# A nanobody against a Phenylobacterium BON domain-containing protein

The target was a BON domain-containing protein from Phenylobacterium.

Target sequence: MPELAIYPISDLRIRVEVQDRLRHTPGLDASDIEVKVDHCEVRLGGVVWSDADALRAVAVAVAVDGVKRVKNTLLVQAKRGGMGTGFLAP

Starting nanobody, numbered sequentially along the chain: EVQLVESGGGQVETGGSLRLSCQASGSLSSLEFVAWFRQRPGKEREFVATIKISNDLITYGSSVKGRFTISRDNAKSTVYLQMNSLKPEDTAVYYCYAQSKYGASWGQGTQVTVSS

Predicted starting complex, target first:
């Protein structure tokens, strides 16, 4: 039996709310962030453009009601001189 | 499981300063990051500041950037939030959060009230 939660939060609600908050976080490009939720553990994957952005994404997810912890598997890549996906030049 | 105890909250006038403390039950080196959140009256809990323990990478919420500073003291197993230039809109319960490889914990919260 899965553990009975004392709140009405489901993994689906958590996933949707995390995605929504990330999308509306000023200065964070969340377009390449993937959100998975399992037993109230949020896993963040995909790509962000700095370590600071990764930490900010984790903090945003932690703030969502019902989240037990956040596992950060984000790949940090750097943008160079513009928009879009890319790696930092050496 | 790490235990967290916040302190340093209280009442202060607009433009004043307060320093919040978050003392962890074990070494900070066992943590991935420590963060401050707050819940303003009638609002959802929101991000305030984070510090990544391995390299001191710091991120602030936009409403507090430039006014608040997060820092730590490893010898005291404590993370601080220095709050300067306080405004009435900073009135909230402030919560400390810490995450390790093995789990996560919230503190009980400390009230900060900024009067006009």
């Amino acid at each position: 039996m899965p553990e009975l939660a004392i709140y009405p939060i489901s993994d689906l609600r958590i996933r949707v709310e995390v995605q929504d908050r990330l999308r509306h976080t000023p200065g964070l490009d969340a377009s390449d962030i993937e959100v998975k939720v399992d037993h109230c553990e949020v896993r963040l994957g995909g790509v962000v453009w700095s370590d600071a952005d990764a930490l900010r994404a984790v903090a945003v997810a932690v703030a969502v009601d019902g989240v037990k912890r956040v596992k950060n598997t984000l790949l940090v890549q750097a943008k160079r001189g513009g928009m879009g996906t890319g790696f930092l030049a050496p | 499981e790490v235990q967290l105890v916040e302190s340093g909250g209280g009442q202060v006038e607009t433009g004043g300063s307060l320093r919040l403390s978050c003392q962890a039950s074990g070494s900070l080196s066992s943590l991935e990051f420590v963060a401050w959140f707050r819940q303003r009256p009638g609002k959802e809990r929101e991000f305030v500041a984070t510090i990544k323990i391995s390299n001191d990478l710091i991120t602030y919420g936009s409403s507090v950037k430039g006014r608040f500073t997060i820092s730590r003291d490893n010898a005291k197993s404590t993370v601080y939030l220095q709050m300067n230039s306080l405004k009435p809109e900073d009135t909230a319960v402030y919560y400390c959060y810490a995450q390790s490889k093995y789990g996560a914990s919230w503190g009980q919260g400390t009230q900060v009230t900024v009067s006009s």

All structures and outcomes here came from computation, and none from measurement.

## CDR2 and CDR3 on the target surface

The first variant, Leu57Tyr in CDR2, was predicted to bind worse than the starting nanobody. The leucine had rested against Asp51, Ala52 and Leu55 on a target helix, whereas the tyrosine variant could not be placed on the target with confidence. A broad, rigid ring may have fitted that patch less well than a compact, branched side chain. The starting nanobody remained the working design.

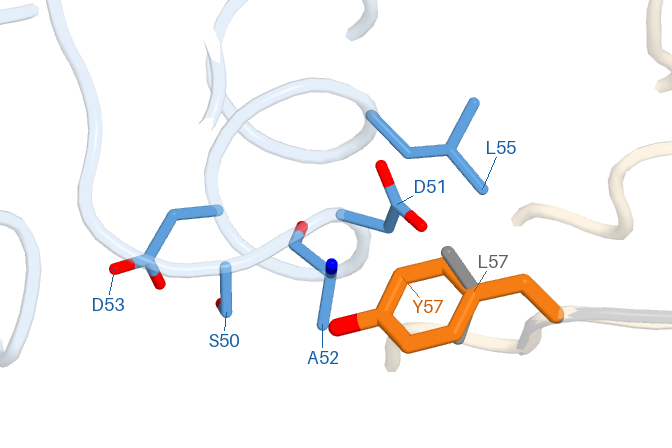
Leu57Tyr is overlaid on the earlier pose near target Asp51, Ala52 and Leu55, with the old side chain gray, the new one orange and target residues blue. The close-ups each come from a single predicted structure, whose polar contacts are dashed; the discussion ignores those that don't recur across predictions.

Lys101Ser+Ala104Ser, in CDR3, was predicted to improve binding. Binder position 101 kept its backbone hydrogen bond to target Arg69. Ala104 had only grazed target Lys68 and Arg69, but the serine replacing it formed a hydrogen bond to the backbone of Lys68. That bond may have helped, as may the removal of a positive charge beside basic target residues, though neither swap was tested alone. Both were carried into the working design.

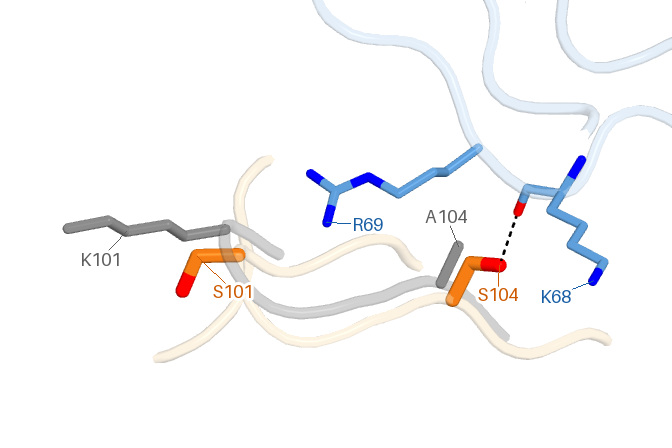
Lys101Ser+Ala104Ser is shown with target Lys68 and Arg69.

Tyr97Asp, at the base of CDR3, had a strongly negative predicted effect. The tyrosine had lain against target Val62, and no reliable binding arrangement emerged with aspartate. A short, charged side chain is costly to bury against a valine, which suggested that this position needed nonpolar surface. The swap was dropped.

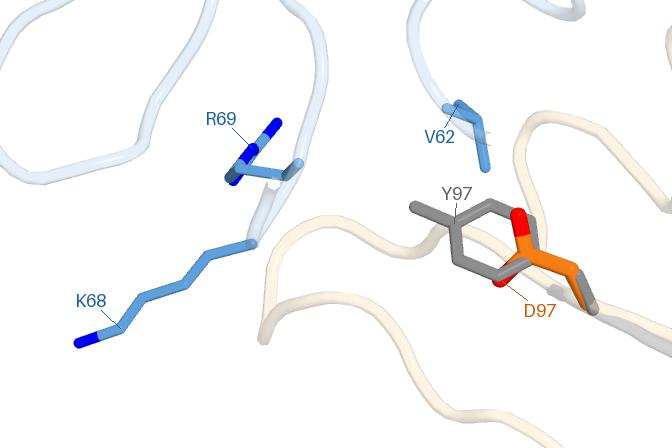
Tyr97Asp is overlaid on the earlier pose beside target Val62, Lys68 and Arg69.

Asp56Gly, in CDR2, was predicted to be harmless, with no clear gain either. Neither residue made a lasting contact with the target, which probably explained why losing the charge and the side chain mattered so little. The working design kept Asp56.

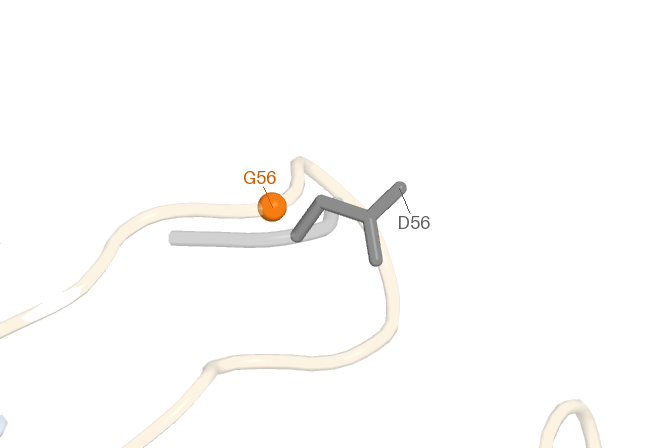
Asp56Gly is shown with no target residue near enough to draw.

Leu57Ala was predicted to impair binding severely. The leucine's fit against target Asp51, Ala52 and Leu55 gave way to an uncertain placement of the whole binder. Alanine is also nonpolar, but its methyl group was probably too short to cover the same patch. Leu57 stayed.

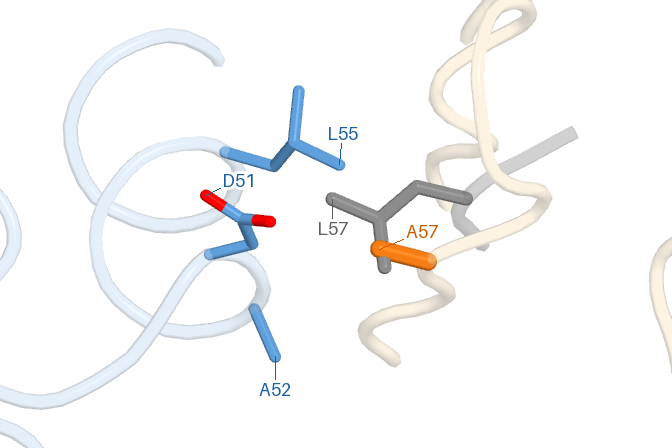
Leu57Ala is shown with target Asp51, Ala52 and Leu55.

Phe33Trp+Lys52Ile, spanning CDR1 and CDR2, was a poorer predicted binder than the working design. Phe33 had leaned on target Val58, and the larger tryptophan reached target Leu55 and Val62 as well. Ile52 settled against target Leu55, which the lysine had only brushed. Elsewhere, however, binder Thr59 lost its contact with target Ala52, and binder Ser101 lost its backbone hydrogen bond to target Arg69. Extra bulk in the middle of the interface may have loosened its edges, but the two swaps could not be judged separately. Neither was kept.

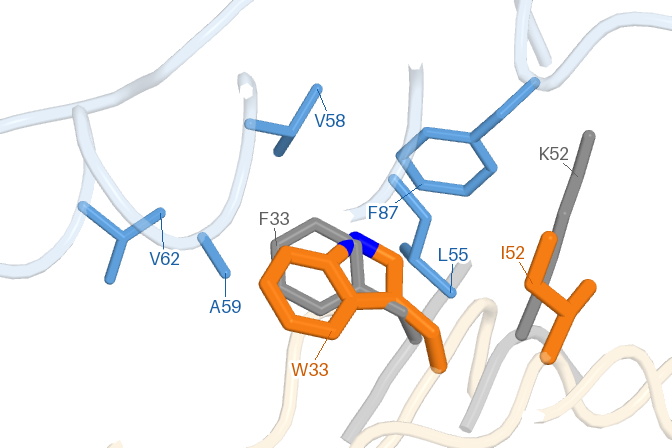
Phe33Trp+Lys52Ile is shown with target Leu55, Val58, Ala59, Val62 and Phe87.

## CDR3 along the target strand

Gln99Leu+Ser101Arg was predicted to bind far worse. Binder Gln99 had lain against target Arg69 and hydrogen-bonded to the backbone of target Val70, while the backbone of Ser101 had bonded to the same arginine. The variant yielded no dependable model of the complex. Leucine lacks the amide needed for the bond to Val70, and arginine added positive charge near a basic patch, so either swap could have contributed. Both were set aside.

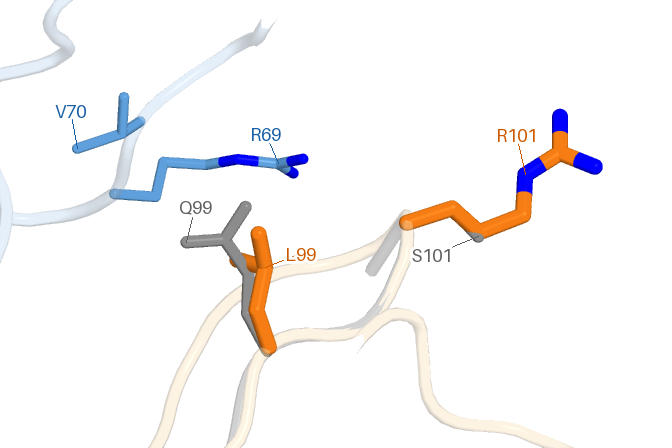
Gln99Leu+Ser101Arg is overlaid on the earlier pose beside target Arg69 and Val70.

For Tyr97Phe+Ser101Arg, the predicted effect was negative. Phenylalanine preserved the contact with target Val62, and Arg101 preserved the backbone hydrogen bond to target Arg69, although binder Thr59 lost a contact with target Leu55. Since the local contacts survived, they offered little explanation. Repulsion between the two arginines was plausible, but a cost from losing the tyrosine hydroxyl could not be excluded. The working design was unchanged.

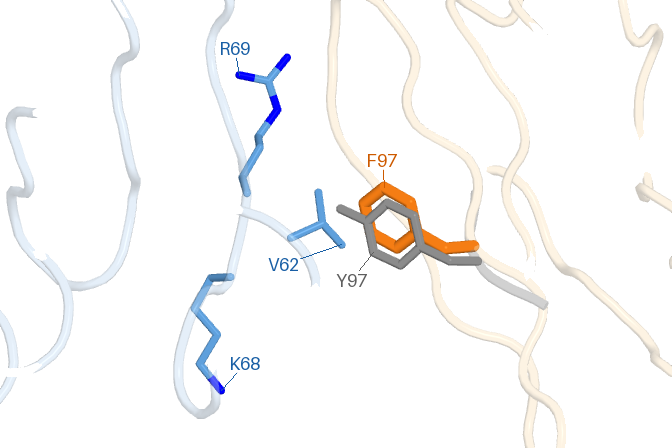
Tyr97Phe is shown with target Val62, Lys68 and Arg69.

Ser100Arg was predicted to be harmful. Serine and arginine both only skimmed target Arg69, so no lost contact accounted for the result. Charges act beyond touching distance, however, and a new positive charge may have been unwelcome near the basic target strand. Ser100 was retained.

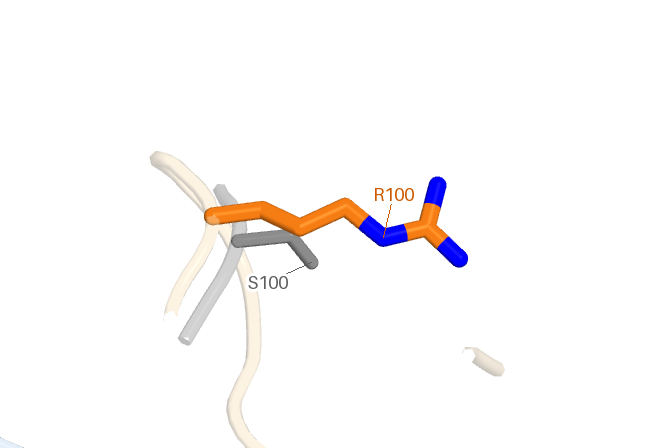
Ser100Arg is shown without target residues, none being close enough to draw.

Gln99Met made a much poorer predicted binder. Glutamine had touched target Arg69 and bonded to the backbone of target Val70, while the methionine variant had no trustworthy placement. Methionine has a similar reach but cannot reproduce an amide's hydrogen bonding, so length alone appeared insufficient. The swap was discarded.

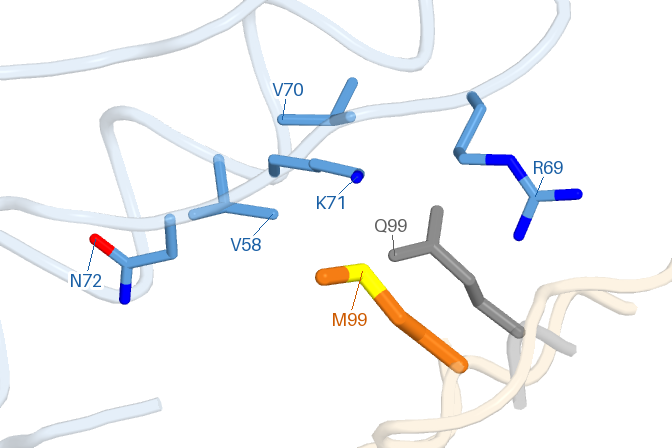
Gln99Met is shown with target Val58, Arg69, Val70, Lys71 and Asn72.

Gln99Leu, this time alone, was predicted to impair binding greatly. Again the complex could not be modelled with confidence, and again the amide that had bonded to target Val70 was gone. This swap was therefore damaging even without Ser101Arg. Backbone groups of a strand need hydrogen-bond partners when they are buried, which could explain why both nonpolar replacements fared badly. The working design kept Gln99.

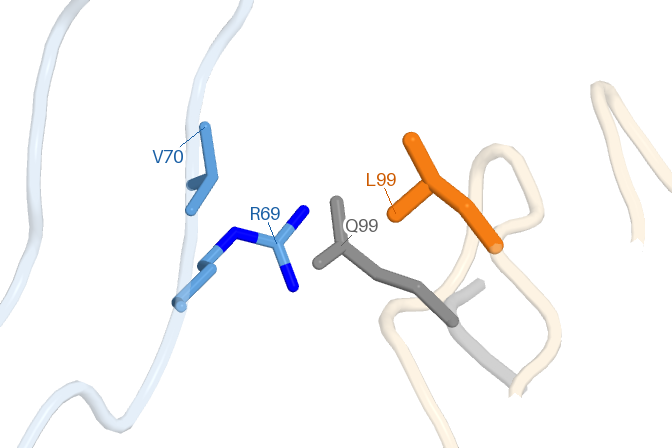
Gln99Leu is shown with target Arg69 and Val70.

## The helix face and the basic patch

Leu57Met, back in CDR2, was predicted to be very harmful. Where leucine had sat against target Asp51, Ala52 and Leu55, methionine left the binder without a well-defined position. The two side chains are similar in size and both hydrophobic, so the patch seemed to favor leucine's branched shape or its lower flexibility. The swap was not adopted.

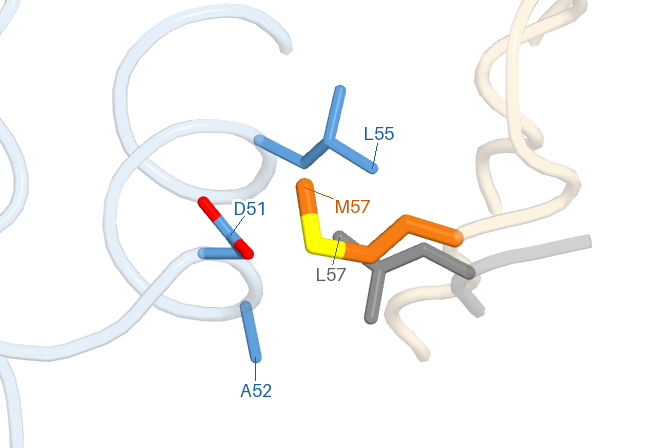
Leu57Met is shown with target Asp51, Ala52 and Leu55.

Thr50Tyr, also in CDR2, was predicted to bind worse. Tyrosine touched target Leu55 as threonine had, but the binder shifted on the target. Binder Glu32 gained a salt bridge with target Arg69. In the binder's framework, Phe37 left target Ala63, Arg45 lost its backbone hydrogen bond to target Arg21, and Glu44 moved away from the like charge of target Glu17. The large ring probably forced the shift, and the electrostatic gains apparently did not repay the losses. Thr50 stayed.

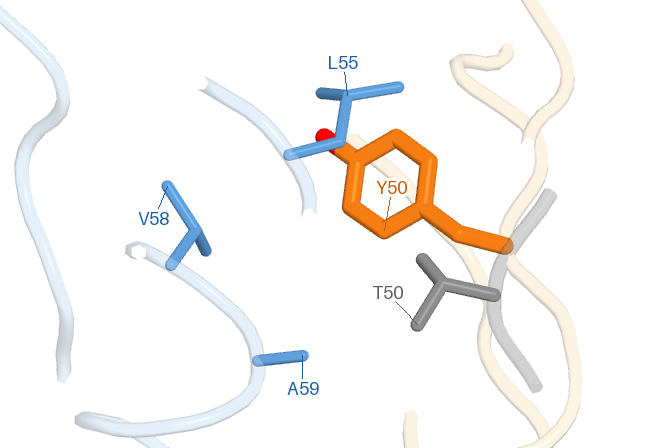
Thr50Tyr is shown with target Leu55, Val58 and Ala59.

Gly103Asp, in CDR3, had a positive predicted effect. Aspartate, like glycine, made only glancing contact with target Arg69, so direct contacts did not explain the gain. Its negative charge may have complemented target Lys68 and Arg69 from a distance, or replacing glycine may have steadied the loop. Asp103 joined the working design.

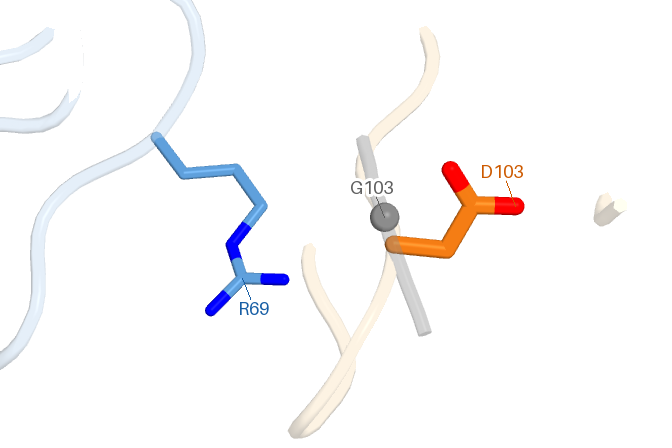
Gly103Asp is shown with target Arg69.

With Leu57Lys, the nanobody was predicted to bind much worse. No convincing arrangement replaced the one in which leucine had covered target Asp51, Ala52 and Leu55. Lysine could in principle pair with the aspartate, but the patch seemed to depend more on a close nonpolar fit than on opposite charges. The variant was dropped.

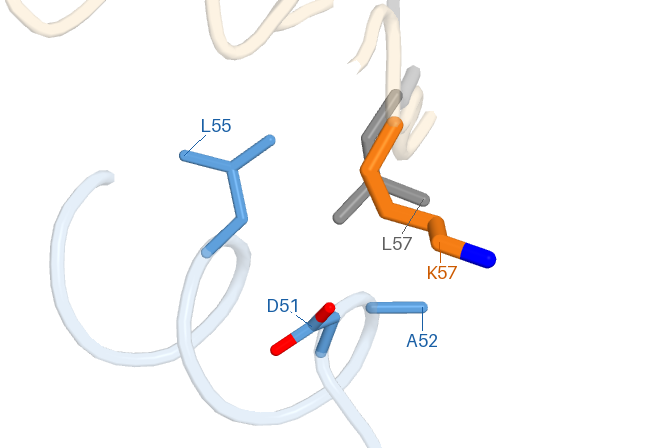
Leu57Lys is shown with target Asp51, Ala52 and Leu55.

The predicted effect of Thr50Val+Leu57Lys was strongly negative. Valine, close to threonine in shape, kept the contact with target Leu55 and added target Ala59. Lys57 touched only target Asp51, giving up the leucine's contacts with Ala52 and Leu55. Because Leu57Lys alone had carried a large predicted penalty, it was the likelier cause, and the effect of Thr50Val remained unknown. Neither swap went forward.

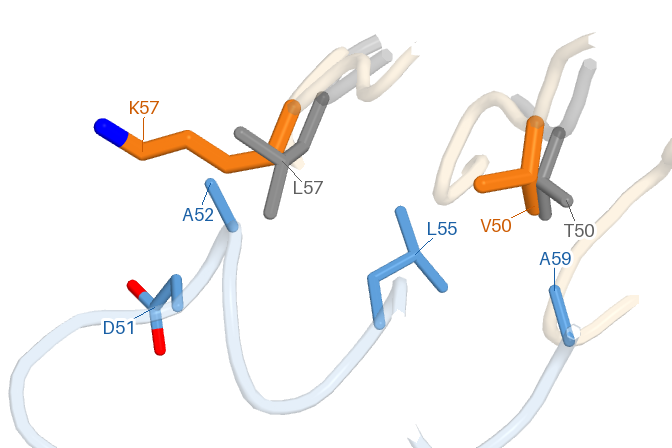
Thr50Val+Leu57Lys is shown with target Asp51, Ala52, Leu55 and Ala59.

## The flanks of CDR3 and CDR2

Tyr97Ile was predicted to be helpful. Isoleucine rested on target Val62 as tyrosine had, and the surrounding contacts rearranged. Binder Phe33 and Thr50 both gained contact with target Ala59, while binder Arg45 exchanged its backbone hydrogen bond to target Arg21 for a salt bridge with target Asp65. Binder Phe37 and Trp106 lost their contacts with target Val62. An aromatic ring was evidently unnecessary at position 97, and the smaller, branched side chain may have let the helix seat more closely. Ile97 entered the working design.

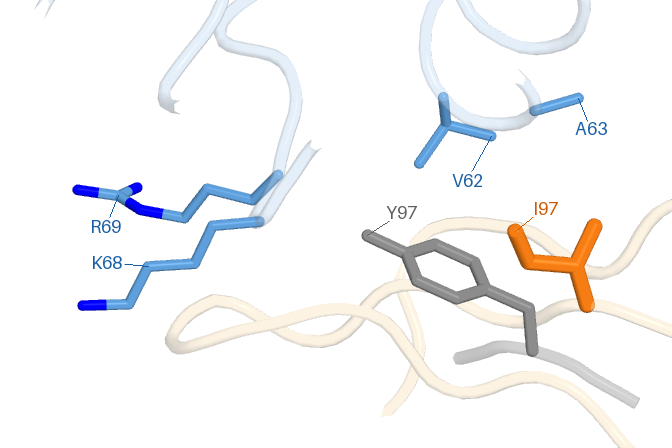
Tyr97Ile is shown with target Val62, Ala63, Lys68 and Arg69.

Ile97Met+Asp103Glu was a far poorer predicted binder. Ile97 had pressed on target Val62, and Asp103 had lightly touched target Lys68 and Arg69, but the variant could not be positioned reliably. Both swaps preserved chemical class while adding length and flexibility, which hinted that shape mattered at one or both sites. Their effects could not be separated, and both were rejected.

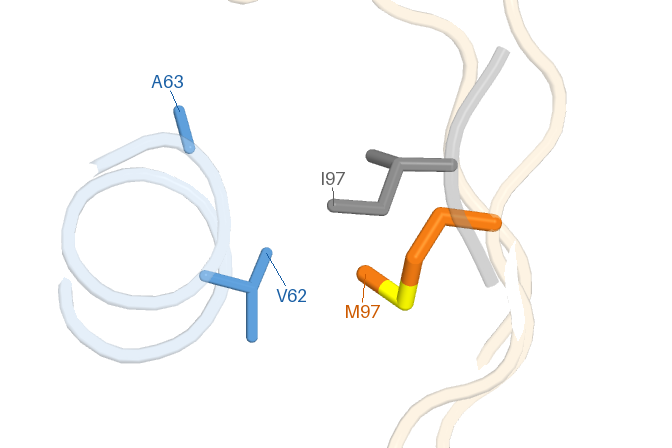
Ile97Met is shown with target Val62 and Ala63.

Thr59Glu+Asp103Glu was predicted to impair binding sharply. Thr59, in CDR2, had lain against target Arg56 and hydrogen-bonded to it. Glu59 formed no salt bridge with that arginine and touched target Ala52 instead. Glu103 stayed at the fringe of target Lys68 and Arg69, as aspartate had. Binder Phe33 also lost contact with target Ala59, and binder Ser104 lost a hydrogen bond to the backbone of target Val67. Losing the hold on Arg56 was a plausible cause, but Asp103Glu had now appeared in two badly affected variants and could have shared the blame. The working design stayed as it was.

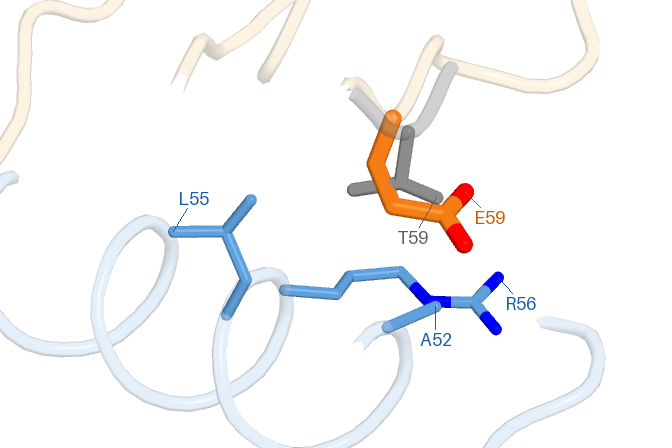
Thr59Glu is shown with target Ala52, Leu55 and Arg56.

## The whole interface

The best design overall carried Tyr97Ile+Lys101Ser+Gly103Asp+Ala104Ser. It was predicted to bind far better than the starting nanobody, and its interface was modelled with confidence.

Final sequence: EVQLVESGGGQVETGGSLRLSCQASGSLSSLEFVAWFRQRPGKEREFVATIKISNDLITYGSSVKGRFTISRDNAKSTVYLQMNSLKPEDTAVYYCIAQSSYDSSWGQGTQVTVSS

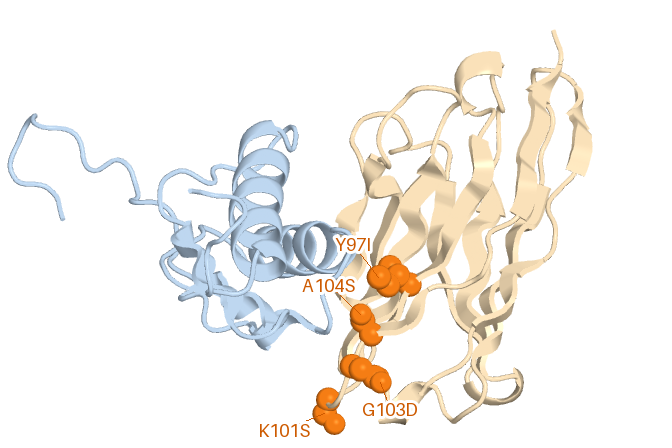
The final complex is shown with the target pale blue, the binder pale orange and the side chains that differ from the start as orange spheres.

The predictions favored a closely fitted, largely nonpolar surface over the target helix from Asp51 to Ala63. Binder Phe33, Phe37, Phe47, Thr50, Lys52, Leu57, Ile97 and Trp106 supplied that cover. Leucine was preferred to every replacement tried at binder position 57, isoleucine did best at 97, and the small threonine was preferred to tyrosine at 50. Polar contacts bordered this surface, with binder Thr59 hydrogen-bonding to target Arg56, and binder Glu44 and Arg45 forming salt bridges with target Arg21 and Asp65, respectively.

Along target Val67 to Val70, the predictions favored hydrogen-bond partners and neutral or negative charge. On the binder, that meant the amide of Gln99, the Ser101 and Ser104 pair, and Asp103 nearby. They disfavored nonpolar replacements for Gln99, aspartate at 97, and variants that added arginine near the target's basic patch or larger rings against the middle of its helix.